Student: The target is the anti-sigma B factor antagonist from Rhodocyclales: MPGSGTQQMTPVGGITIYNAGELKAQLLQRLEETELLELDLSRVDELDSAGLQVLVLAKREAQRRQRHLAIVAHSAEVQEVFDLLGLARWFGDPMLMHADSHRAAAAREA

The starting binder is a nanobody: EVQLLESGGGEVQPGGSLRLSCAASGFTVSTDVMSWYRQAPGKQREWVSVILLSGFTNYAESVKGRFTISRDNAKNTLYLQMSSLRAEDTAVYYCARFPTLRLGKAPVSWGQGTLVTVKP

In silico complex, binder last:
């Protein structure tokens, strides 16, 4: 069980205008409750500009609160959007370089 | 009707500076994700920079520290200030819009491009 310092969220389906507001509220609430929020985006099959803004907002809010938001997995759709807009390194490189994230990155290269 | 019109390209010596402009119509630049891309002869189009609604900016490693993306909401215009230009920066530069609403995958809107040539 994740302790009081770590929680995980696994959104399913789209992160779009239709549900971005609900996701935003959930992310911000979790960032008040935990020091590390792990976000598993591997089951996200659609991402639009509204969804992207929520993800960026949540990351910046974690930084402002001196908390940690880590994306631990993402679908091909999420990866494509992040690559298209140059955000993959911003979410990965500056914030999280621990053994699990490093091994995941090496596995994608292999 | 959405239109993006790039300008400000031209020839420049290595180490020189240029400012590219992207005049937008049919939408408001402050409400969308805006990006710059470039395509050198014989190469694939590559991402250069992005600016988000919040004012967050990011850059490709090859241009970080030399290029600055910005916008002027009153003029509805996106900018790319380029400095310390190098031969490898020679390309057609495009501004691009990532739509605020998608039903599935929406295409990114593009301008026609403006050519930047850095002389050898």
């Amino acid at each position: 069980m994740p302790g009081s310092g770590t929680q995980q969220m696994t959104p399913v389906g789209g992160i779009t205008i239709y549900n971005a507001g609900e996701l935003k509220a959930q992310l911000l609430q979790r960032l008040e409750e935990t020091e590390l929020l792990e976000l598993d985006l591997s089951r996200v099959d659609e991402l639009d500009s509204a969804g992207l803004q929520v993800l960026v907002l949540a990351k910046r809010e974690a930084q402002r609160r001196q908390r940690h938001l880590a994306i631990v997995a993402h679908s091909a759709e999420v990866q494509e959007v992040f690559d298209l807009l140059g955000l993959a390194r911003w979410f990965g490189d500056p914030m999280l370089m621990h053994a699990d994230s490093h091994r995941a990155a090496a596995a994608r290269e292999a | 009707e959405v239109q993006l019109l790039e300008s400000g390209g031209g020839e420049v010596q290595p180490g020189g500076s240029l400012r590219l402009s992207c005049a937008a119509s049919g939408f408001t630049v402050s409400t969308d994700v805006m990006s710059w891309y470039r395509q050198a002869p014989g190469k694939q189009r590559e991402w250069v920079s992005v600016i988000l609604l919040s004012g967050f900016t990011n850059y490709a490693e090859s241009v970080k520290g030399r290029f600055t993306i910005s916008r002027d909401n009153a003029k509805n215009t996106l900018y790319l200030q380029m400095s310390s230009l190098r031969a490898e920066d020679t390309a057609v530069y495009y501004c691009a819009r990532f739509p605020t609403l998608r039903l599935g995958k929406a295409p990114v809107s593009w301008g026609q491009g403006t050519l930047v040539t850095v002389k050898p």

Where do they meet?

Tutor: Every structure and effect we discuss comes from a structure prediction model, with no binding measurements behind it. Numbering is sequential along each chain, rather than by an antibody scheme. The site spans target helices and adjoining loops. Binder V33 in CDR1, F98 in CDR3 and framework residues Y37 and W47 gather around target L84 and L85, while CDR2 meets target V56, R60, G86 and W90.

Student: The first step is F56->V. Binder F56 lies against target R60 and W90. What happens?

Tutor: Predicted binding is weaker, so the starting design remains the current lead. The variant cannot be placed reliably on the target, leaving no contacts to interpret. Valine may be too short to stand in for the ring.

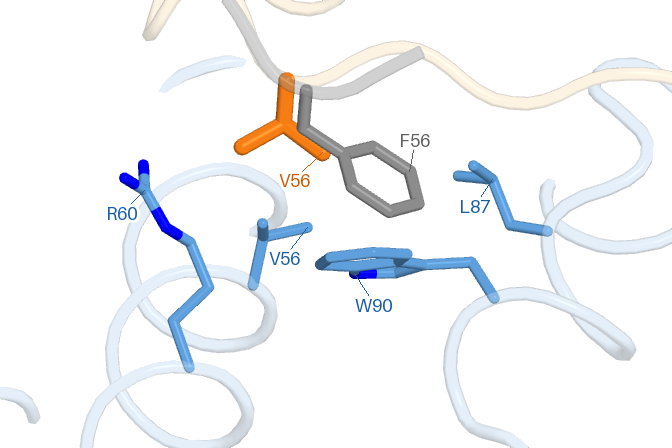
Binder F56->V, with the old side chain gray, the new one orange and target V56, R60, L87 and W90 blue. Here and below, any dashes link polar atoms that lie close in one sampled model; only those that persist from model to model count as bonds in the text.

Student: What about L52->Q? This CDR2 leucine rests on target V56.

Tutor: The variant is expected to be a weaker binder than the current lead. Its position on the target is uncertain, but a polar amide is plausibly a poor partner for a hydrophobic valine.

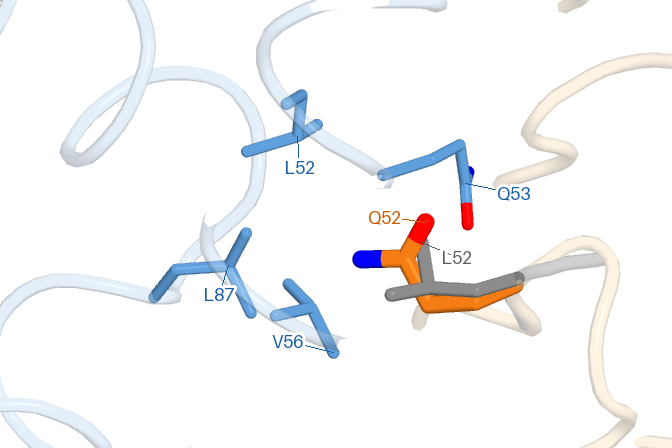
Binder L52->Q, laid onto the earlier design's pose, with target L52, Q53, V56 and L87.

Student: And F56->Q, replacing the ring beside target R60 and W90?

Tutor: Predicted binding is weaker, and no dependable binding geometry emerges. Glutamine has length, but presumably lacks the broad nonpolar face these neighbours favor.

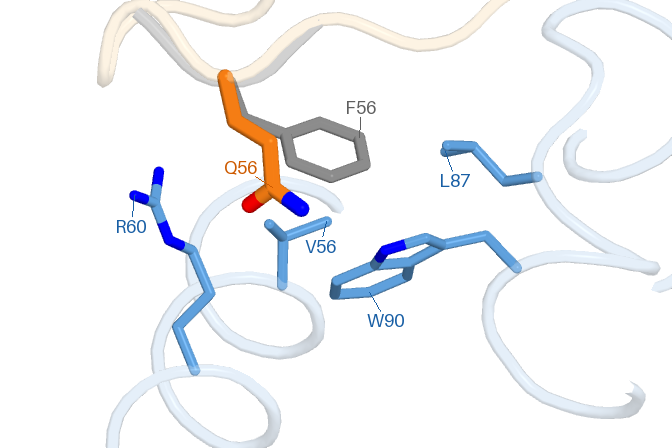
Binder F56->Q, superimposed on the earlier design's pose, with target V56, R60, L87 and W90.

Student: Binder L53 in CDR2 only grazes target Q53. How does L53->N fare?

Tutor: The modelled interface improves, and this becomes the current lead. The asparagine hydrogen-bonds to target S49 and Q53, and binder L52 gains contact with target Q53. A side chain that did little now engages two polar neighbours, which probably helps.

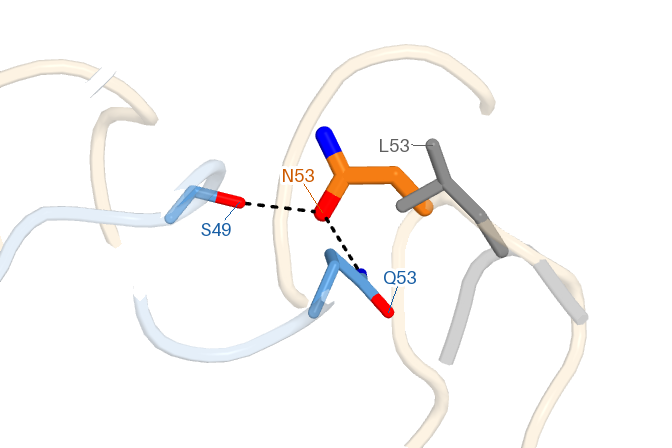
Binder L53->N beside target S49 and Q53.

Student: Next door, binder S54 hydrogen-bonds to target Q53. What does S54->Y do?

Tutor: The modelled interface deteriorates. Tyrosine merely brushes target Q53, the hydrogen bond disappears, and binder L52 loses its contact with that glutamine too. The large ring seems to fit poorly where serine sat.

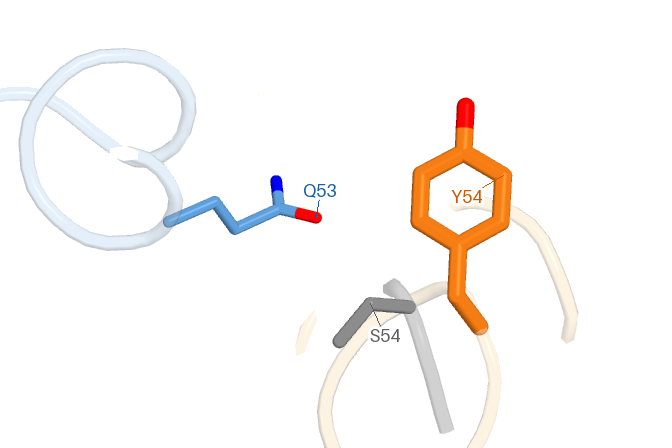
Binder S54->Y beside target Q53.

Student: Binder N58 in CDR2 hydrogen-bonds to the backbone of target G86 and touches target W90. What about N58->H?

Tutor: This is expected to be a stronger binder, so the mutation joins N53 in the current lead. Histidine keeps both interactions and also reaches target L87. Its ring likely offers more packing surface while still supplying a hydrogen-bonding nitrogen.

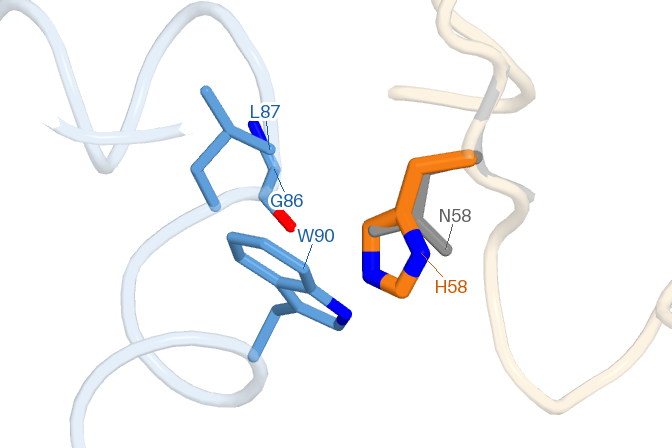
Binder N58->H with target G86, L87 and W90.

Student: In that design, binder N53 hydrogen-bonds to target Q53. What follows from N53->P?

Tutor: Predicted binding is stronger, and the current lead now carries P53 and H58. Proline sits against target Q53 without the hydrogen bond. Meanwhile binder V50 loses contact with target L85, and binder L52 with target L52, so the contacts alone don't explain the gain. Proline restricts the backbone and may hold CDR2 in a suitable shape.

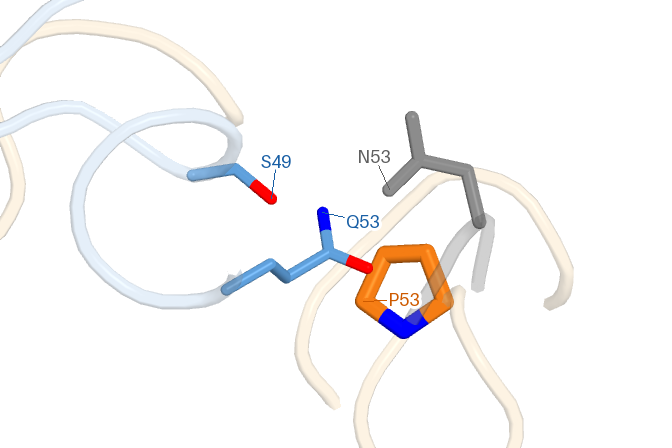
Binder N53->P with target S49 and Q53.

Student: In CDR3, binder L103 touches target D48, S49, L52 and V81, and shares a backbone-to-backbone hydrogen bond with target L47. How about L103->F?

Tutor: Predicted binding is weaker than for the current lead. Phenylalanine keeps the backbone bond and adds packing against target L47 and L85, but gives up target S49. Touching more residues need not mean fitting better, and the rigid ring may suit this space less well than leucine.

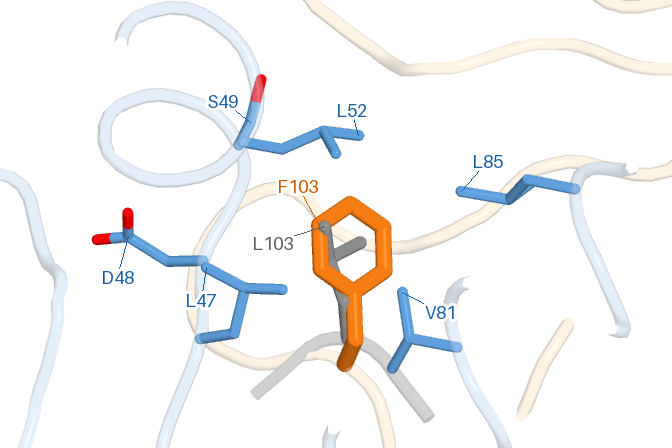
Binder L103->F among target L47, D48, S49, L52, V81 and L85.

Student: Binder L52 now lies against target Q53 and V56. What does L52->M give?

Tutor: The modelled interface deteriorates sharply. Methionine touches target L52 and V56 but leaves Q53. In CDR3, binder L103 loses target S49, and binder K105 loses its hydrogen bond to the backbone of target D45. Since methionine is also hydrophobic, leucine's branched shape probably matters.

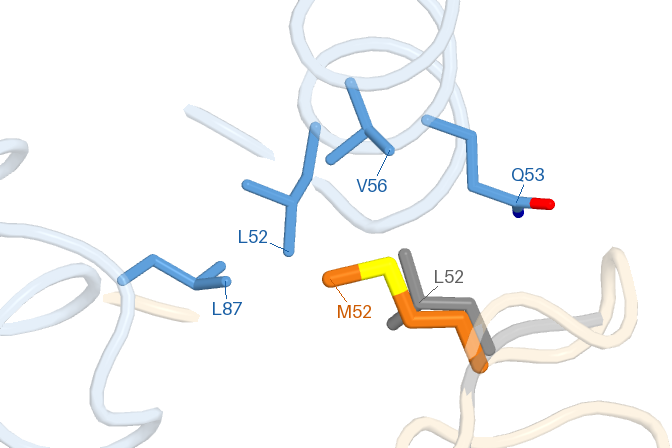
Binder L52->M with target L52, Q53, V56 and L87.

Student: Binder F98 covers target L84 and L85. What happens with F98->E?

Tutor: That variant is expected to be a far weaker binder. Glutamate hardly reaches either leucine, binder V33 loses target L85, binder Y37 loses its bond to the target L84 backbone, and binder T100 stops packing against target S49. New contacts from binder L52 to target L52 and binder H58 to target G86 don't compensate. Putting a charge against a hydrophobic patch is likely costly, as is removing the ring.

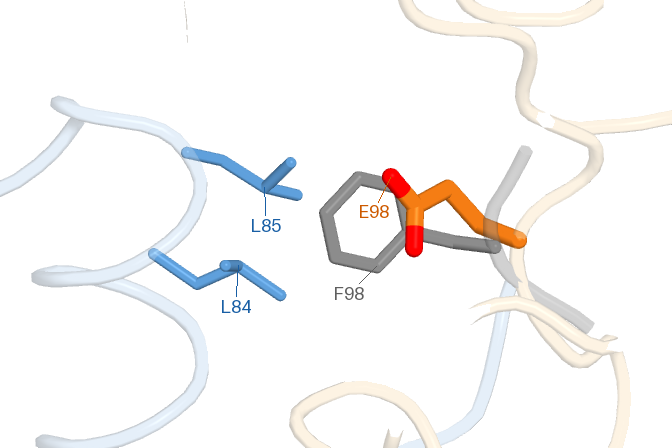
Binder F98->E facing target L84 and L85.

Student: Binder H58 currently rests on target L87 and W90. What if H58->N restores the asparagine?

Tutor: Predicted binding is weaker, so histidine stays. Asparagine retains only target W90, and the bond from binder K105 to target D45 goes. This agrees with the earlier step at this position and suggests that reaching target L87 is useful.

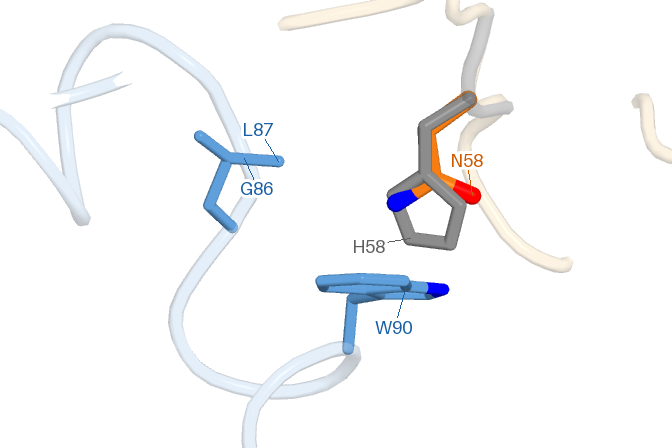
Binder H58->N with target G86, L87 and W90.

Student: Binder S54 now bonds to target Q53 through its own backbone. How does S54->Q compare?

Tutor: Predicted binding is essentially unchanged, and the current lead keeps serine. Glutamine preserves the backbone bond and adds packing against target Q53, while binder K105 loses its bond to target D45. A backbone bond needs no particular side chain, which may explain the tolerance.

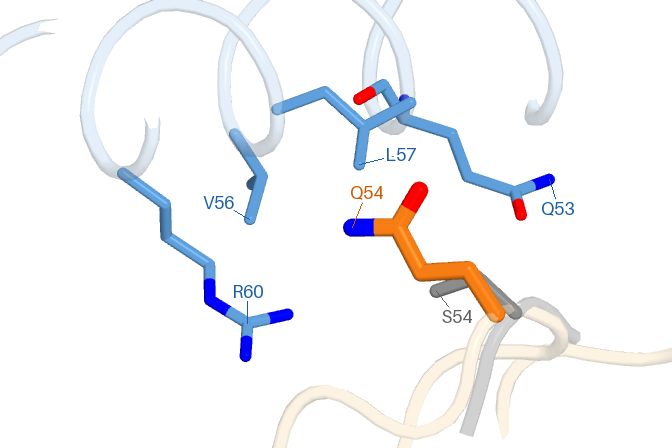
Binder S54->Q with target Q53, V56, L57 and R60.

Student: In the current lead, binder F56 contacts target V56, R60 and W90. What about F56->I?

Tutor: Predicted binding is much weaker. Isoleucine still meets target V56 and R60 but misses W90, and a new hydrogen bond from binder S54 to target Q53 does not make up for it. The aromatic contact with tryptophan looks important.

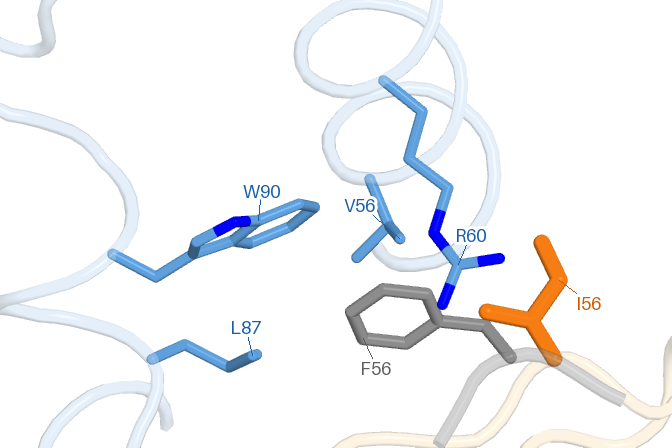
Binder F56->I with target V56, R60, L87 and W90.

Student: And F56->L, with those same target neighbours around the original ring?

Tutor: Here too the modelled interface deteriorates greatly. Leucine keeps target V56 and R60 and loses W90. Binder S54 gains the same bond, and binder L103 loses target S49. Taken with valine, glutamine and isoleucine, this suggests the position needs the reach and flat face of a ring.

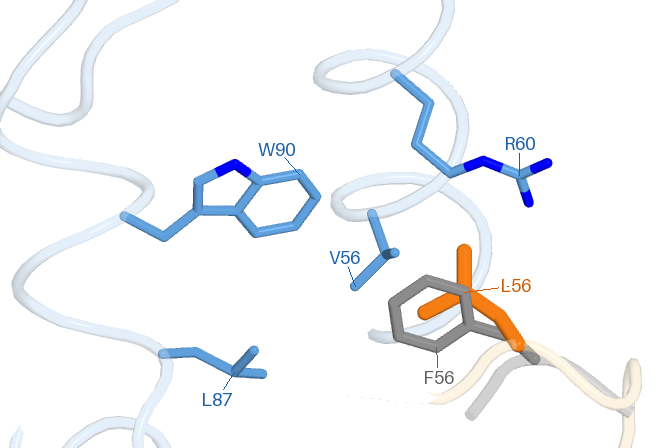
Binder F56->L with target V56, R60, L87 and W90.

Student: What does L52->T do, given that the binder's leucine sits on target Q53 and V56?

Tutor: A much weaker binder is expected. Threonine only skims target Q53 and no longer meets target V56. It is probably too short and polar to fill the space that leucine occupies.

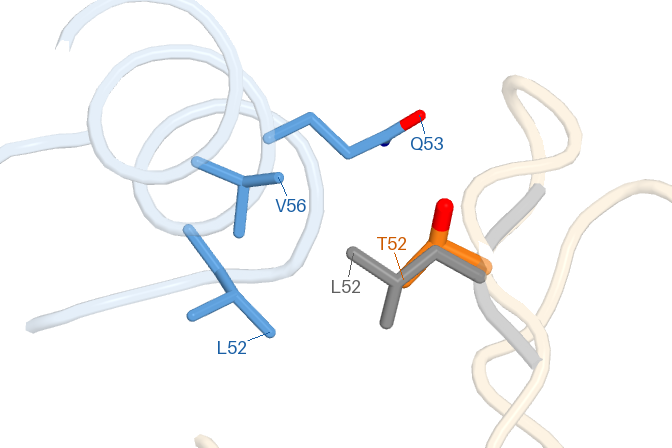
Binder L52->T with target L52, Q53 and V56.

Student: Binder R102 in CDR3 makes only glancing contact with target E46, L47 and D48. How does R102->Y turn out?

Tutor: Predicted binding is weaker. Tyrosine does settle against target E46, so packing doesn't account for the result. One possibility is that arginine's positive charge complements the acidic target loop even without close contact.

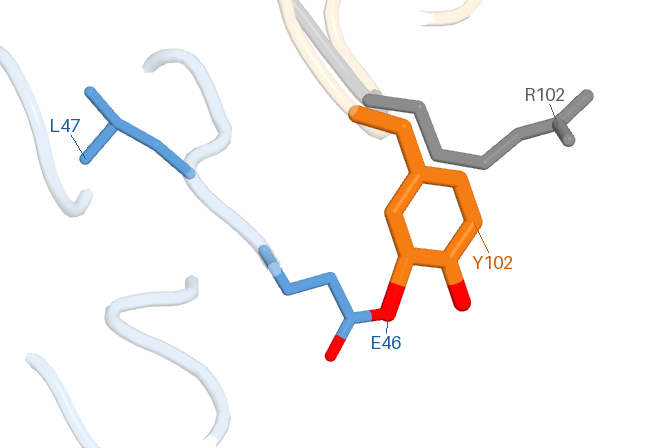
Binder R102->Y beside target E46 and L47.

Student: Binder P53 leans on target Q53. What about P53->Q?

Tutor: The modelled interface deteriorates markedly. The new glutamine scarcely meets target S49 and Q53. Binder S54 and K105 lose their hydrogen bonds and binder T100 its packing against target S49, although binder Y37 gains packing against target L84. Such scattered changes fit the idea that proline helps set the loop's shape and the binder's seating.

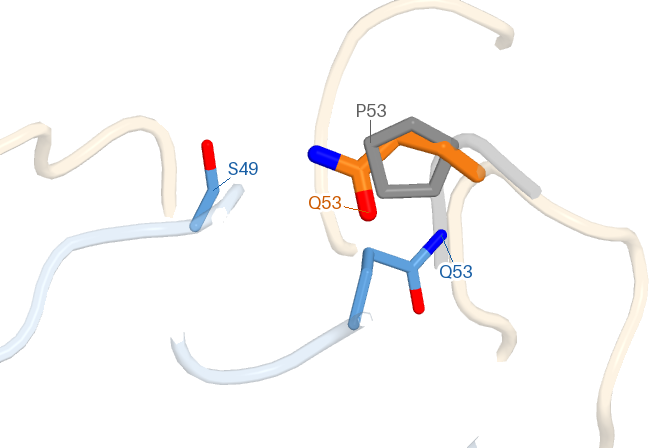
Binder P53->Q with target S49 and Q53.

Student: And S54->K, where the binder serine's backbone bonds to target Q53?

Tutor: It is expected to be a weaker binder, so serine stays. Lysine keeps the backbone bond and lies along target Q53, and binder L52 gains contact with target L52. These contacts don't explain the decline. As neutral glutamine is tolerated, the added charge may be responsible.

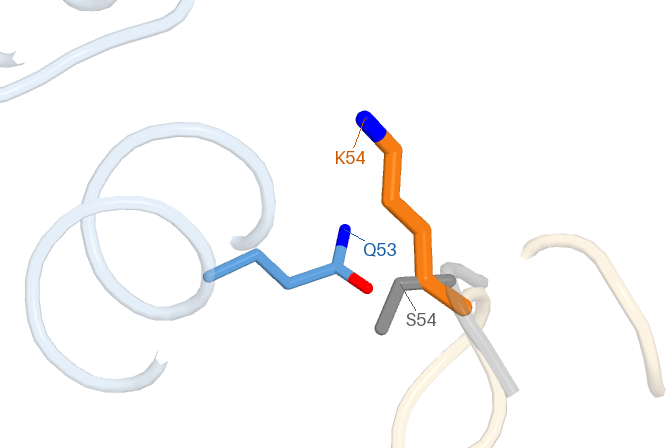
Binder S54->K beside target Q53.

Student: Which design comes out best overall?

Tutor: The one carrying L53->P + N58->H relative to the start: EVQLLESGGGEVQPGGSLRLSCAASGFTVSTDVMSWYRQAPGKQREWVSVILPSGFTHYAESVKGRFTISRDNAKNTLYLQMSSLRAEDTAVYYCARFPTLRLGKAPVSWGQGTLVTVKP

Its predicted binding is far stronger than that of the starting design, and its interface is modelled with confidence.

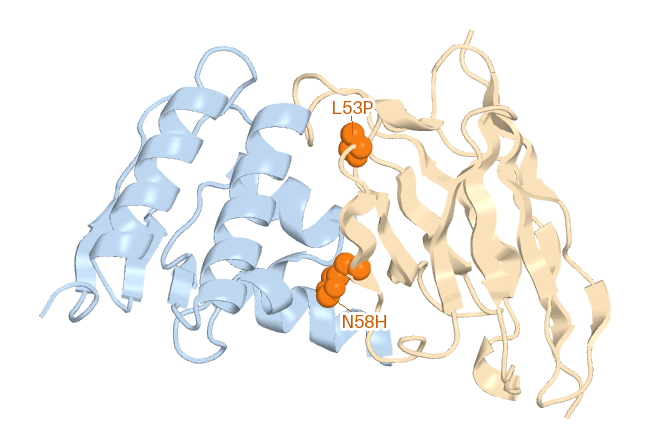
The whole final complex, with the target pale blue, the binder pale orange and the changed binder side chains, P53 and H58, as orange spheres.

Student: So what does this target want from a binder?

Tutor: The predictions favor well-fitted nonpolar cover for two patches. At target L84 and L85, binder F98 supplies a ring, supported by V33 and by hydrogen bonds from binder Y37 and W47 to the target backbone. Across target V56, R60, L87 and W90, they favor a branched leucine at binder position 52, an aromatic ring at 56 and histidine at 58.

Beside target Q53, proline does best of the residues tried at binder position 53, with serine or glutamine at 54. CDR3 follows the target backbone, with binder T100, L103 and K105 hydrogen-bonding to target S49, L47 and D45 respectively.

The predictions argue against glutamate at binder position 98, losing the ring at 56, glutamine at 53, and replacing the leucine at 52, even with methionine. They also disfavor tyrosine or lysine at 54, tyrosine in place of arginine at 102, and phenylalanine in place of leucine at 103.